Client: The target is the ATP-dependent Clp protease adaptor ClpS, from the Terrabacteria group.

Target sequence: MYNVMLWNDDHNDMAEVVMALMTVCHLGAQAAASVMLQAHKAGKAVAKTSPLEHAEMYRDGLESKGLTATIEPV

Starting nanobody, numbered sequentially along its chain: QVQLQESGGGLVQPGGSLRLSCAASGLTSSDYMMGWFRQAPGKEREFVAMIPWRSGGTDYADSVKGRFTISRDNGKNTVYLQMDSLKPEDTAVYYCAAFQFKIEDDDLVIEYESWGQGTQVTVSS

This is the structural model for those sequences.
Amino acid sequence: MYNVMLWNDDHNDMAEVVMALMTVCHLGAQAAASVMLQAHKAGKAVAKTSPLEHAEMYRDGLESKGLTATIEPV
Amino acid sequence: QVQLQESGGGLVQPGGSLRLSCAASGLTSSDYMMGWFRQAPGKEREFVAMIPWRSGGTDYADSVKGRFTISRDNGKNTVYLQMDSLKPEDTAVYYCAAFQFKIEDDDLVIEYESWGQGTQVTVSS
Repeated sequence: MYNVMLWNDDHNDMAEVVMALMTVCHLGAQAAASVMLQAHKAGKAVAKTSPLEHAEMYRDGLESKGLTATIEPV
Repeated sequence: QVQLQESGGGLVQPGGSLRLSCAASGLTSSDYMMGWFRQAPGKEREFVAMIPWRSGGTDYADSVKGRFTISRDNGKNTVYLQMDSLKPEDTAVYYCAAFQFKIEDDDLVIEYESWGQGTQVTVSS
């Protein structure tokens, strides 16, 4: 299992970050808002936990939206 | 109270087109997103397209990119989904959704999550 990490980014509008989390990672609106706020406040947040193939897909999707994302083993 | 009214669904042949509309009323702030979701029988509701009210950044599910276009009427709180090159797998009930949020003291809260009643789209020979 891998964690998809969203890193803080002061360049993107908060609404666009929430939208990307909802659309790429399939998060509900409140969960997406919570992840965005955690990344803003703590520098990073776990957006999703999944098997490697899916984690790579989520990371790539977030990066395609202009966000900074990485994957890490749990 | 936010209310969403969908229209434009129907029966269409593969390769055909439909345009869905969603009119919103009762929005109490200018900070909201609107979008379309769909649910086929026996499946979970899935994201289709989303547009924020202030920026031009639209987003699409990979399965509809290049075929569907979400847009907004500049004079109304109305969102459209133009669906082209329709396939049988696009058959679903399409729901309009609005997510109204509030920004206070560098914090973001989703105040309202509103859904329409759904409109049926059927793509069949």

Consultant: All structures and binding outcomes here are computed, not measured.

Client: The first trial is L108Y in CDR3, where the binder's Leu108 rests against target Met14 and Met36. Does the variant bind more or less avidly?

Consultant: About equally, by prediction. No reliable pose emerges, so I can't say what the tyrosine touches. The starting design remains the template for the next mutation.

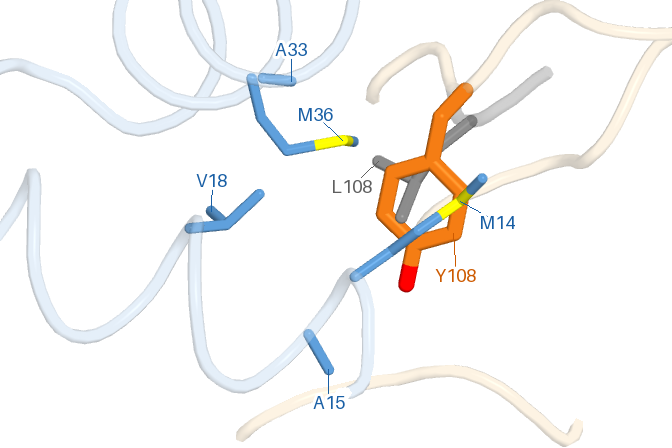
L108Y near target Met14, Ala15, Val18, Ala33 and Met36, with the old side chain gray, the new one orange and the target's residues blue. These views use one predicted model apiece and draw its polar contacts as dashes; a bond that most other predictions lack is treated as absent in the text.

Client: Next come M33F in CDR1 and I110L in CDR3. Met33 touches target Met19, and Ile110 touches target Ala29 and Gln30. Suppose I say the pair impairs recognition. True?

Consultant: Not true; predicted recognition stays steady. Phe33 spreads over target Ala15, Val18 and Met19, while Leu110 keeps the old contacts and makes a backbone hydrogen bond to target Gln30. The mutations could be individually neutral or could cancel out. Neither is kept.

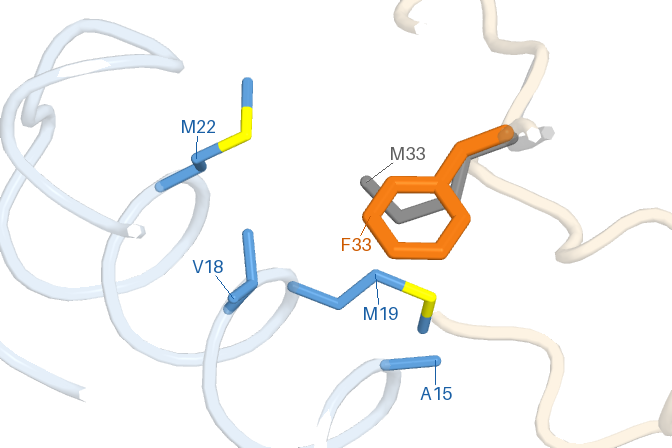
M33F beside target Ala15, Val18, Met19 and Met22.

Client: Now M33I with F101L, whose CDR3 phenylalanine lies against target Ala15. In which direction do they push binding?

Consultant: Nowhere; it is predicted to stay put. Ile33 meets target Ala15, Val18 and Met19, and Leu101 meets target Met14, Ala15 and Val18. Touching more of this nonpolar patch is apparently not enough in itself, and the template is unchanged.

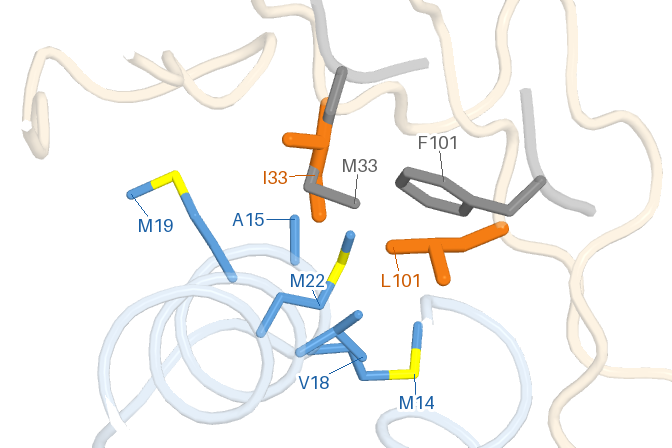
M33I and F101L among target Met14, Ala15, Val18, Met19 and Met22.

Client: Take M33F alone, again replacing the methionine on target Met19. How well does this nanobody bind?

Consultant: Probably better than before, the model says. Phe33 covers target Ala15, Val18 and Met19, and a flat, rigid ring plausibly fits that helix face more snugly than flexible methionine. This suggests I110L offset the benefit earlier. M33F enters the template.

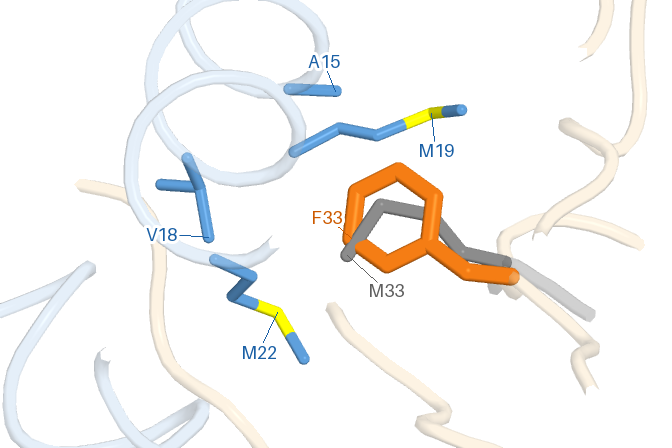
M33F against target Ala15, Val18, Met19 and Met22.

Client: The next trial pairs I103Y and I110Y in CDR3. Ile103 touches target Met14; Ile110 sits on target Ala29 and Gln30, with a backbone hydrogen bond to the latter. Gain, loss or neutral?

Consultant: A large predicted gain. Tyr110 lies on the same target residues without that bond, while Tyr103 only grazes target Asp13 and Met14. The binder's Phe101 shifts from target Ala15 to Val18 and Ala33, and its Asp107 forms a salt bridge with target Lys41. The loop may be settling into a better fit, but I can't credit either tyrosine separately. Both are carried forward.

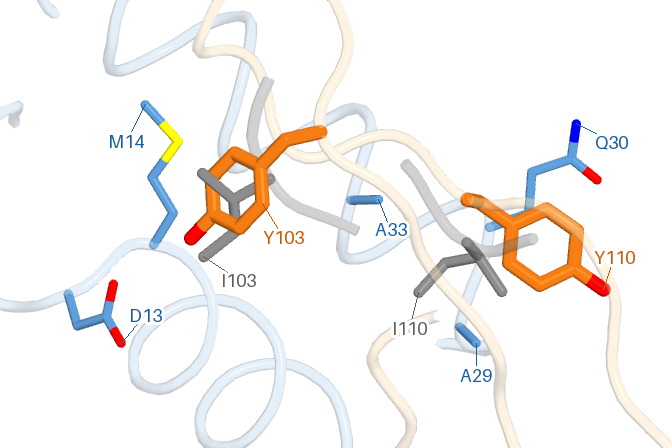
I110Y and I103Y with target Asp13, Met14, Ala29, Gln30 and Ala33.

Client: In CDR2, Gly57 just brushes target Met19. How does G57R affect the thermodynamic favourability of binding?

Consultant: It is predicted to go down, even though Arg57 forms a salt bridge with target Glu16. An exposed ion pair often barely repays the cost of shedding water, and the loop may need glycine's backbone freedom. Gly57 stays.

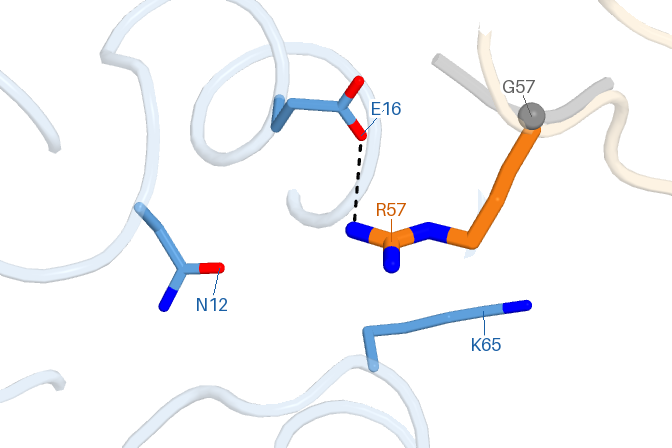
G57R with target Asn12, Glu16 and Lys65.

Client: E113D shortens a CDR3 glutamate that hardly reaches target Ala29. Does this variant bind more or less avidly than the template?

Consultant: The prediction is equally avidly. Aspartate keeps the charge and the same marginal contact, so side-chain length seems to matter little at this edge. The template keeps Glu113.

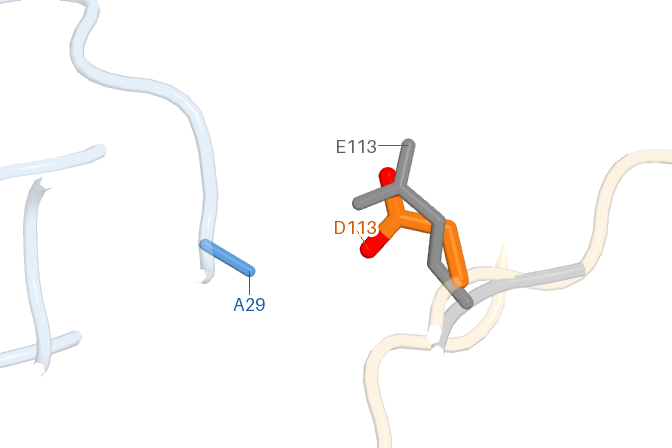
E113D next to target Ala29.

Client: Consider T58Y in CDR2 with F99W in CDR3. Thr58 skims target Met19, and Phe99 presses on target Met22 and Ala29. Is it true that they would impair recognition?

Consultant: True, and severely, in the prediction. Tyr58 finds no lasting contact, Trp99 touches what phenylalanine did, and the binder's Phe101 loses target Ala33. The larger ring may crowd its neighbours, though either mutation could be responsible. Both are dropped.

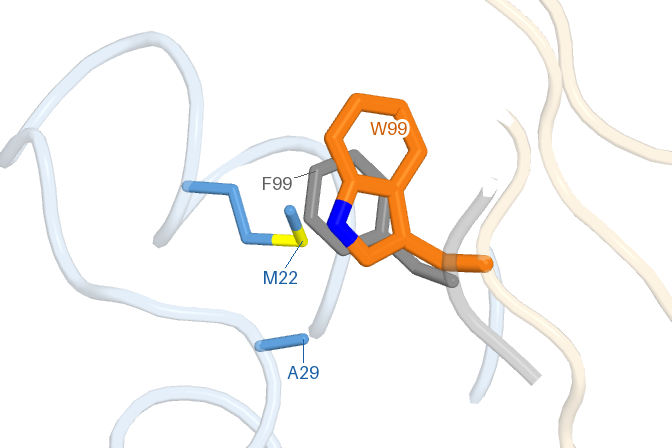
F99W beside target Met22 and Ala29.

Client: Then F33M with Y110L. In the template, Phe33 covers target Ala15, Val18, Met19 and Met22, and Tyr110 covers target Ala29 and Gln30. Which way does binding move?

Consultant: Sharply downward, as modelled. Met33 misses target Met22 but keeps the rest, and Leu110 keeps the tyrosine's partners. Giving up both rings probably thins the packing, although this trial can't apportion the loss. The template stands.

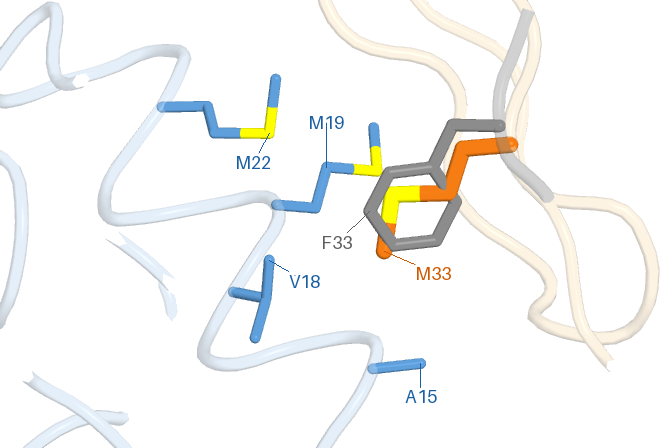
F33M with target Ala15, Val18, Met19 and Met22.

Client: Pro52, in CDR2, leans on target Met19. After P52N, how well does the nanobody bind?

Consultant: It is expected to bind far better. Asn52 hydrogen-bonds to target Glu16, and the binder's Ser55 regains a bond to that glutamate seen in the starting design. Proline has no hydrogen to donate, so a compact donor likely suits this carboxylate better, outweighing the loss of contact between the binder's Phe101 and target Ala33. P52N joins the template.

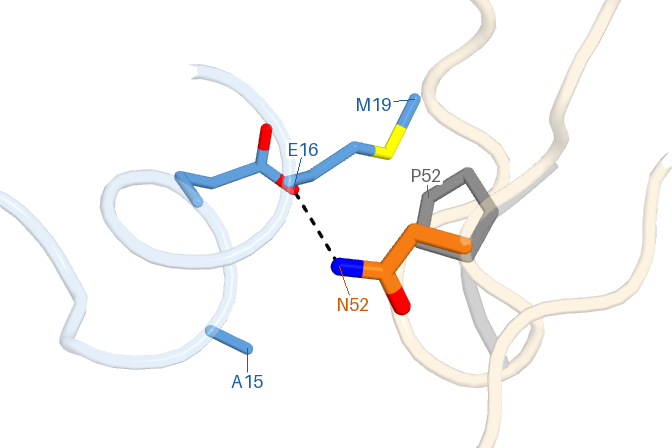
P52N near target Ala15, Glu16 and Met19.

Client: F33Y adds a hydroxyl to the ring lying on target Ala15, Val18, Met19 and Met22. Would you label it gain, loss or neutral?

Consultant: A large predicted loss. Tyr33 keeps those contacts and even hydrogen-bonds to the backbone of target Ala15, but the binder's Phe99 comes away from target Met22. Fitting a hydroxyl into this nonpolar spot may cost more than the bond returns. Phe33 is retained.

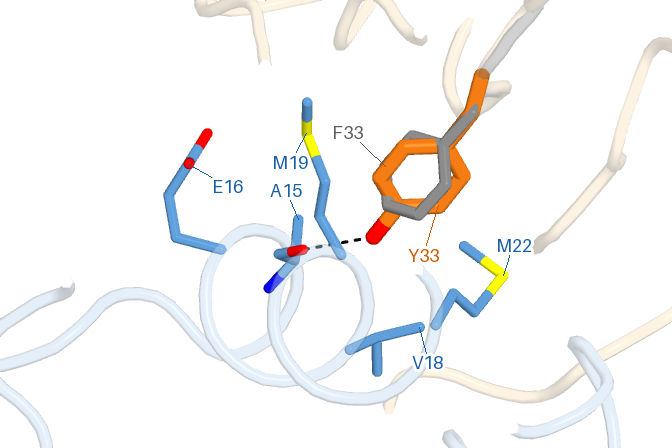
F33Y among target Ala15, Glu16, Val18, Met19 and Met22.

Client: Phe101 now rests on target Val18. What does F101D do to the favourability of binding?

Consultant: Computed favourability drops steeply. The variant has no trustworthy pose, so its contacts can't explain why. Replacing a ring with a charge beside valine would presumably sacrifice hydrophobic packing and leave a carboxylate without a partner. It is not adopted.

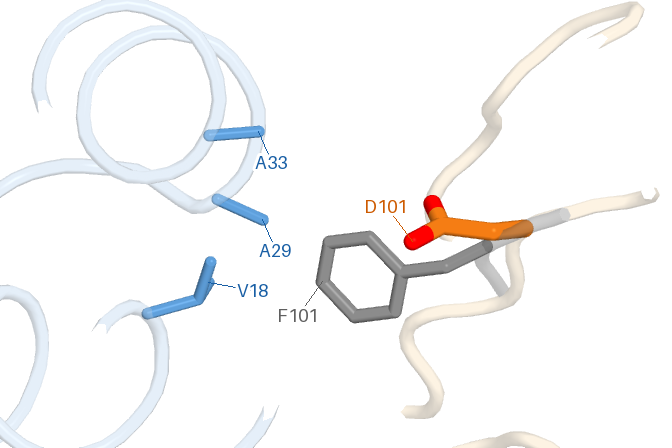
F101D laid onto the earlier design's pose, with target Val18, Ala29 and Ala33.

Client: F33L puts leucine where the ring spans target Ala15, Val18, Met19 and Met22. Is binding more avid or less?

Consultant: Far less avid, by prediction. Of that patch, Leu33 reaches only target Met19. The binder's Asn52 packs against target Glu16 and its Leu108 against target Met36, but these don't compensate. Leucine seems too short to bridge the helix face, so the template holds.

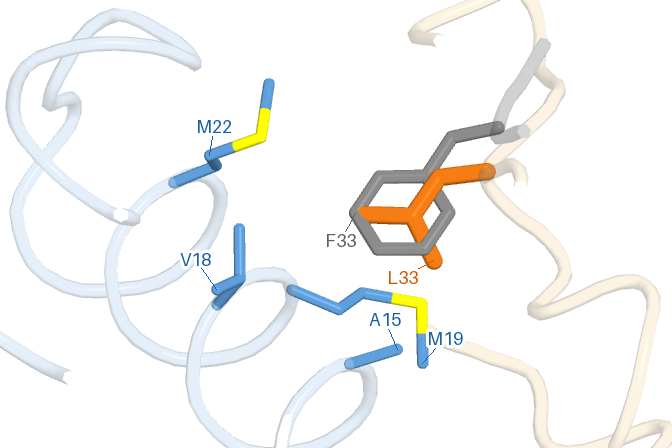
F33L facing target Ala15, Val18, Met19 and Met22.

Client: Back at the phenylalanine on target Val18, I propose that F101Y impairs recognition. True?

Consultant: True; predicted recognition is impaired. Tyr101 touches target Ala15 instead, while the binder's Leu108 picks up target Val18 and Met36. The hydroxyl may push the ring out of its seat. As with aspartate, polarity seems unwelcome here, and Phe101 stays.

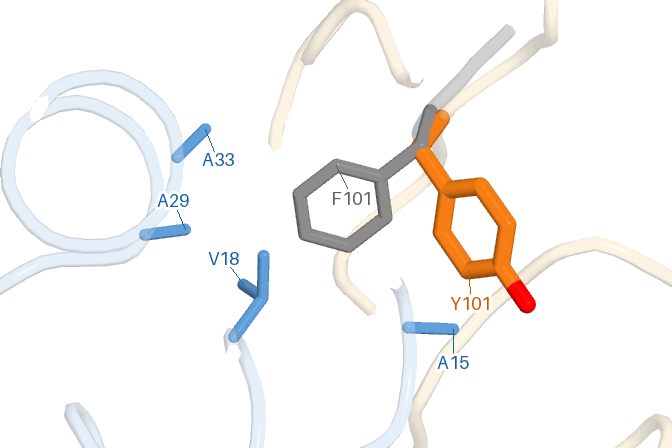
F101Y with target Ala15, Val18, Ala29 and Ala33.

Client: What about F33M by itself, replacing the ring on target Ala15, Val18, Met19 and Met22? Where does that push binding?

Consultant: Downward, in the model. Met33 holds the same partners except target Met22, which again suggests phenylalanine fills the space better. The drop is smaller than when Y110L accompanied it, hinting that Tyr110 matters too, though the template has changed since. The mutation is not kept.

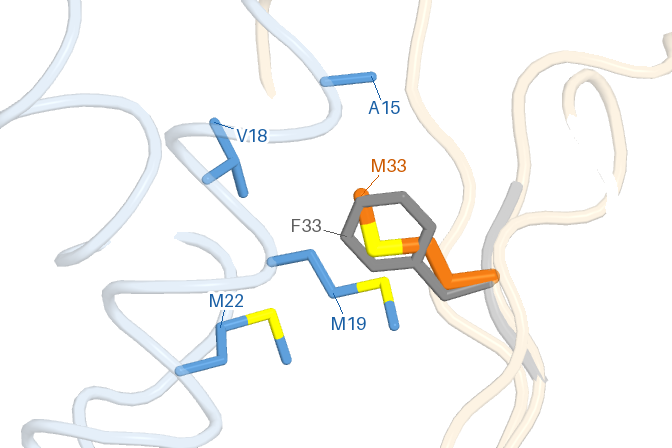
F33M alongside target Ala15, Val18, Met19 and Met22.

Client: Asp59 in CDR2 packs against and hydrogen-bonds to target Thr23, and forms a salt bridge with target Lys65. How well does the D59H variant bind?

Consultant: Probably about as well as before, going by the prediction. His59 keeps the hydrogen bond and packs against target Met19, Ala20, Thr23 and Lys65. The salt bridge goes, as does the bond from the binder's Ser55 to target Glu16. Added packing may balance those losses. Asp59 remains in the template.

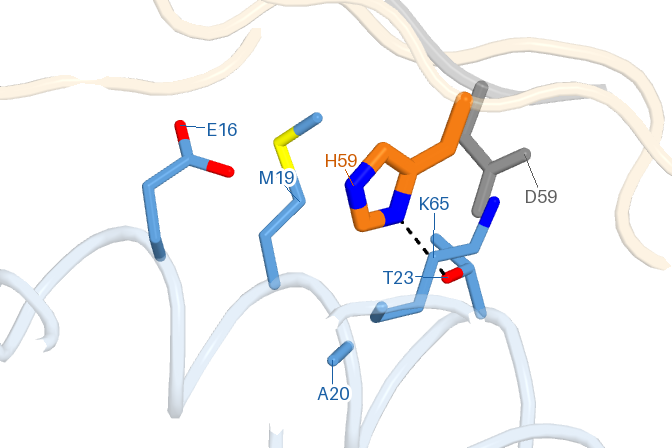
D59H with target Glu16, Met19, Ala20, Thr23 and Lys65.

Client: Now G57K with Y103F. Gly57 lightly touches target Met19, and Tyr103 lightly touches target Asp13. Gain, loss or neutral?

Consultant: A large loss is predicted. Lys57 only skims target Glu16 and Met19. Phe103 settles against target Met14, Ala33, Met36 and Leu37, while the binder's Asp107 loses target Leu37 and its Leu108 loses target Met14 and Ala15. The ring may displace those neighbours, but the earlier arginine result makes Lys57 suspect too. Neither is kept.

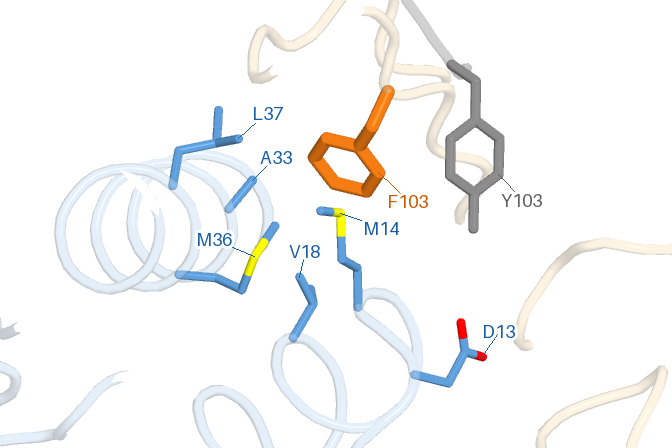
Y103F among target Asp13, Met14, Val18, Ala33, Met36 and Leu37.

Client: Which design comes out best overall?

Consultant: The one carrying M33F, P52N, I103Y and I110Y. It is predicted to bind far better than the start, with a confidently modelled interface.

Its sequence is: QVQLQESGGGLVQPGGSLRLSCAASGLTSSDYFMGWFRQAPGKEREFVAMINWRSGGTDYADSVKGRFTISRDNGKNTVYLQMDSLKPEDTAVYYCAAFQFKYEDDDLVYEYESWGQGTQVTVSS

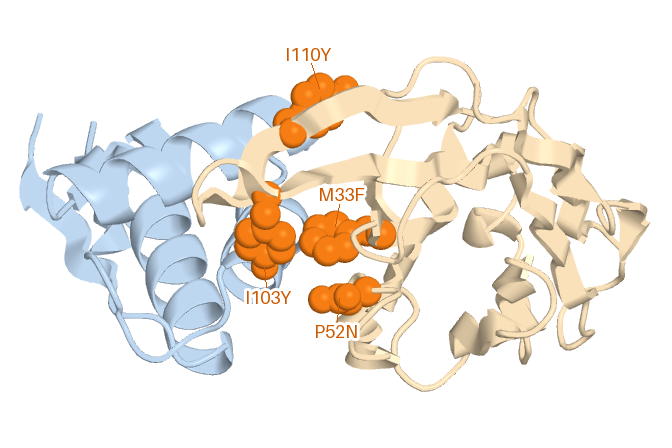
The whole final complex, with the target pale blue, the binder pale orange and the side chains that differ from the start as orange spheres.

Client: So what does this target want from a binder?

Consultant: The predictions favor nonpolar cover for the target's helical patch of Ala15, Val18, Met19 and Met22. On the binder, that means phenylalanine at 33 and 101, supported by Met50, Phe99 and Leu108. Tyr110 covers target Ala29 and Gln30, though its predicted benefit came jointly with Tyr103.

Around that core, they favor compact polar side chains. The binder's Asn52 and Ser55 donate hydrogen bonds to target Glu16, and its Asp107 pairs with target Lys41. Position 59, aspartate or histidine, bonds to target Thr23, which framework Phe47 also touches.

They argue against tyrosine, leucine or methionine at binder position 33, polar groups at 101, long positive side chains in place of Gly57, and enlarging 58 and 99 together. An added hydrogen bond or salt bridge is no guarantee of better predicted binding, since it may come at the expense of fit.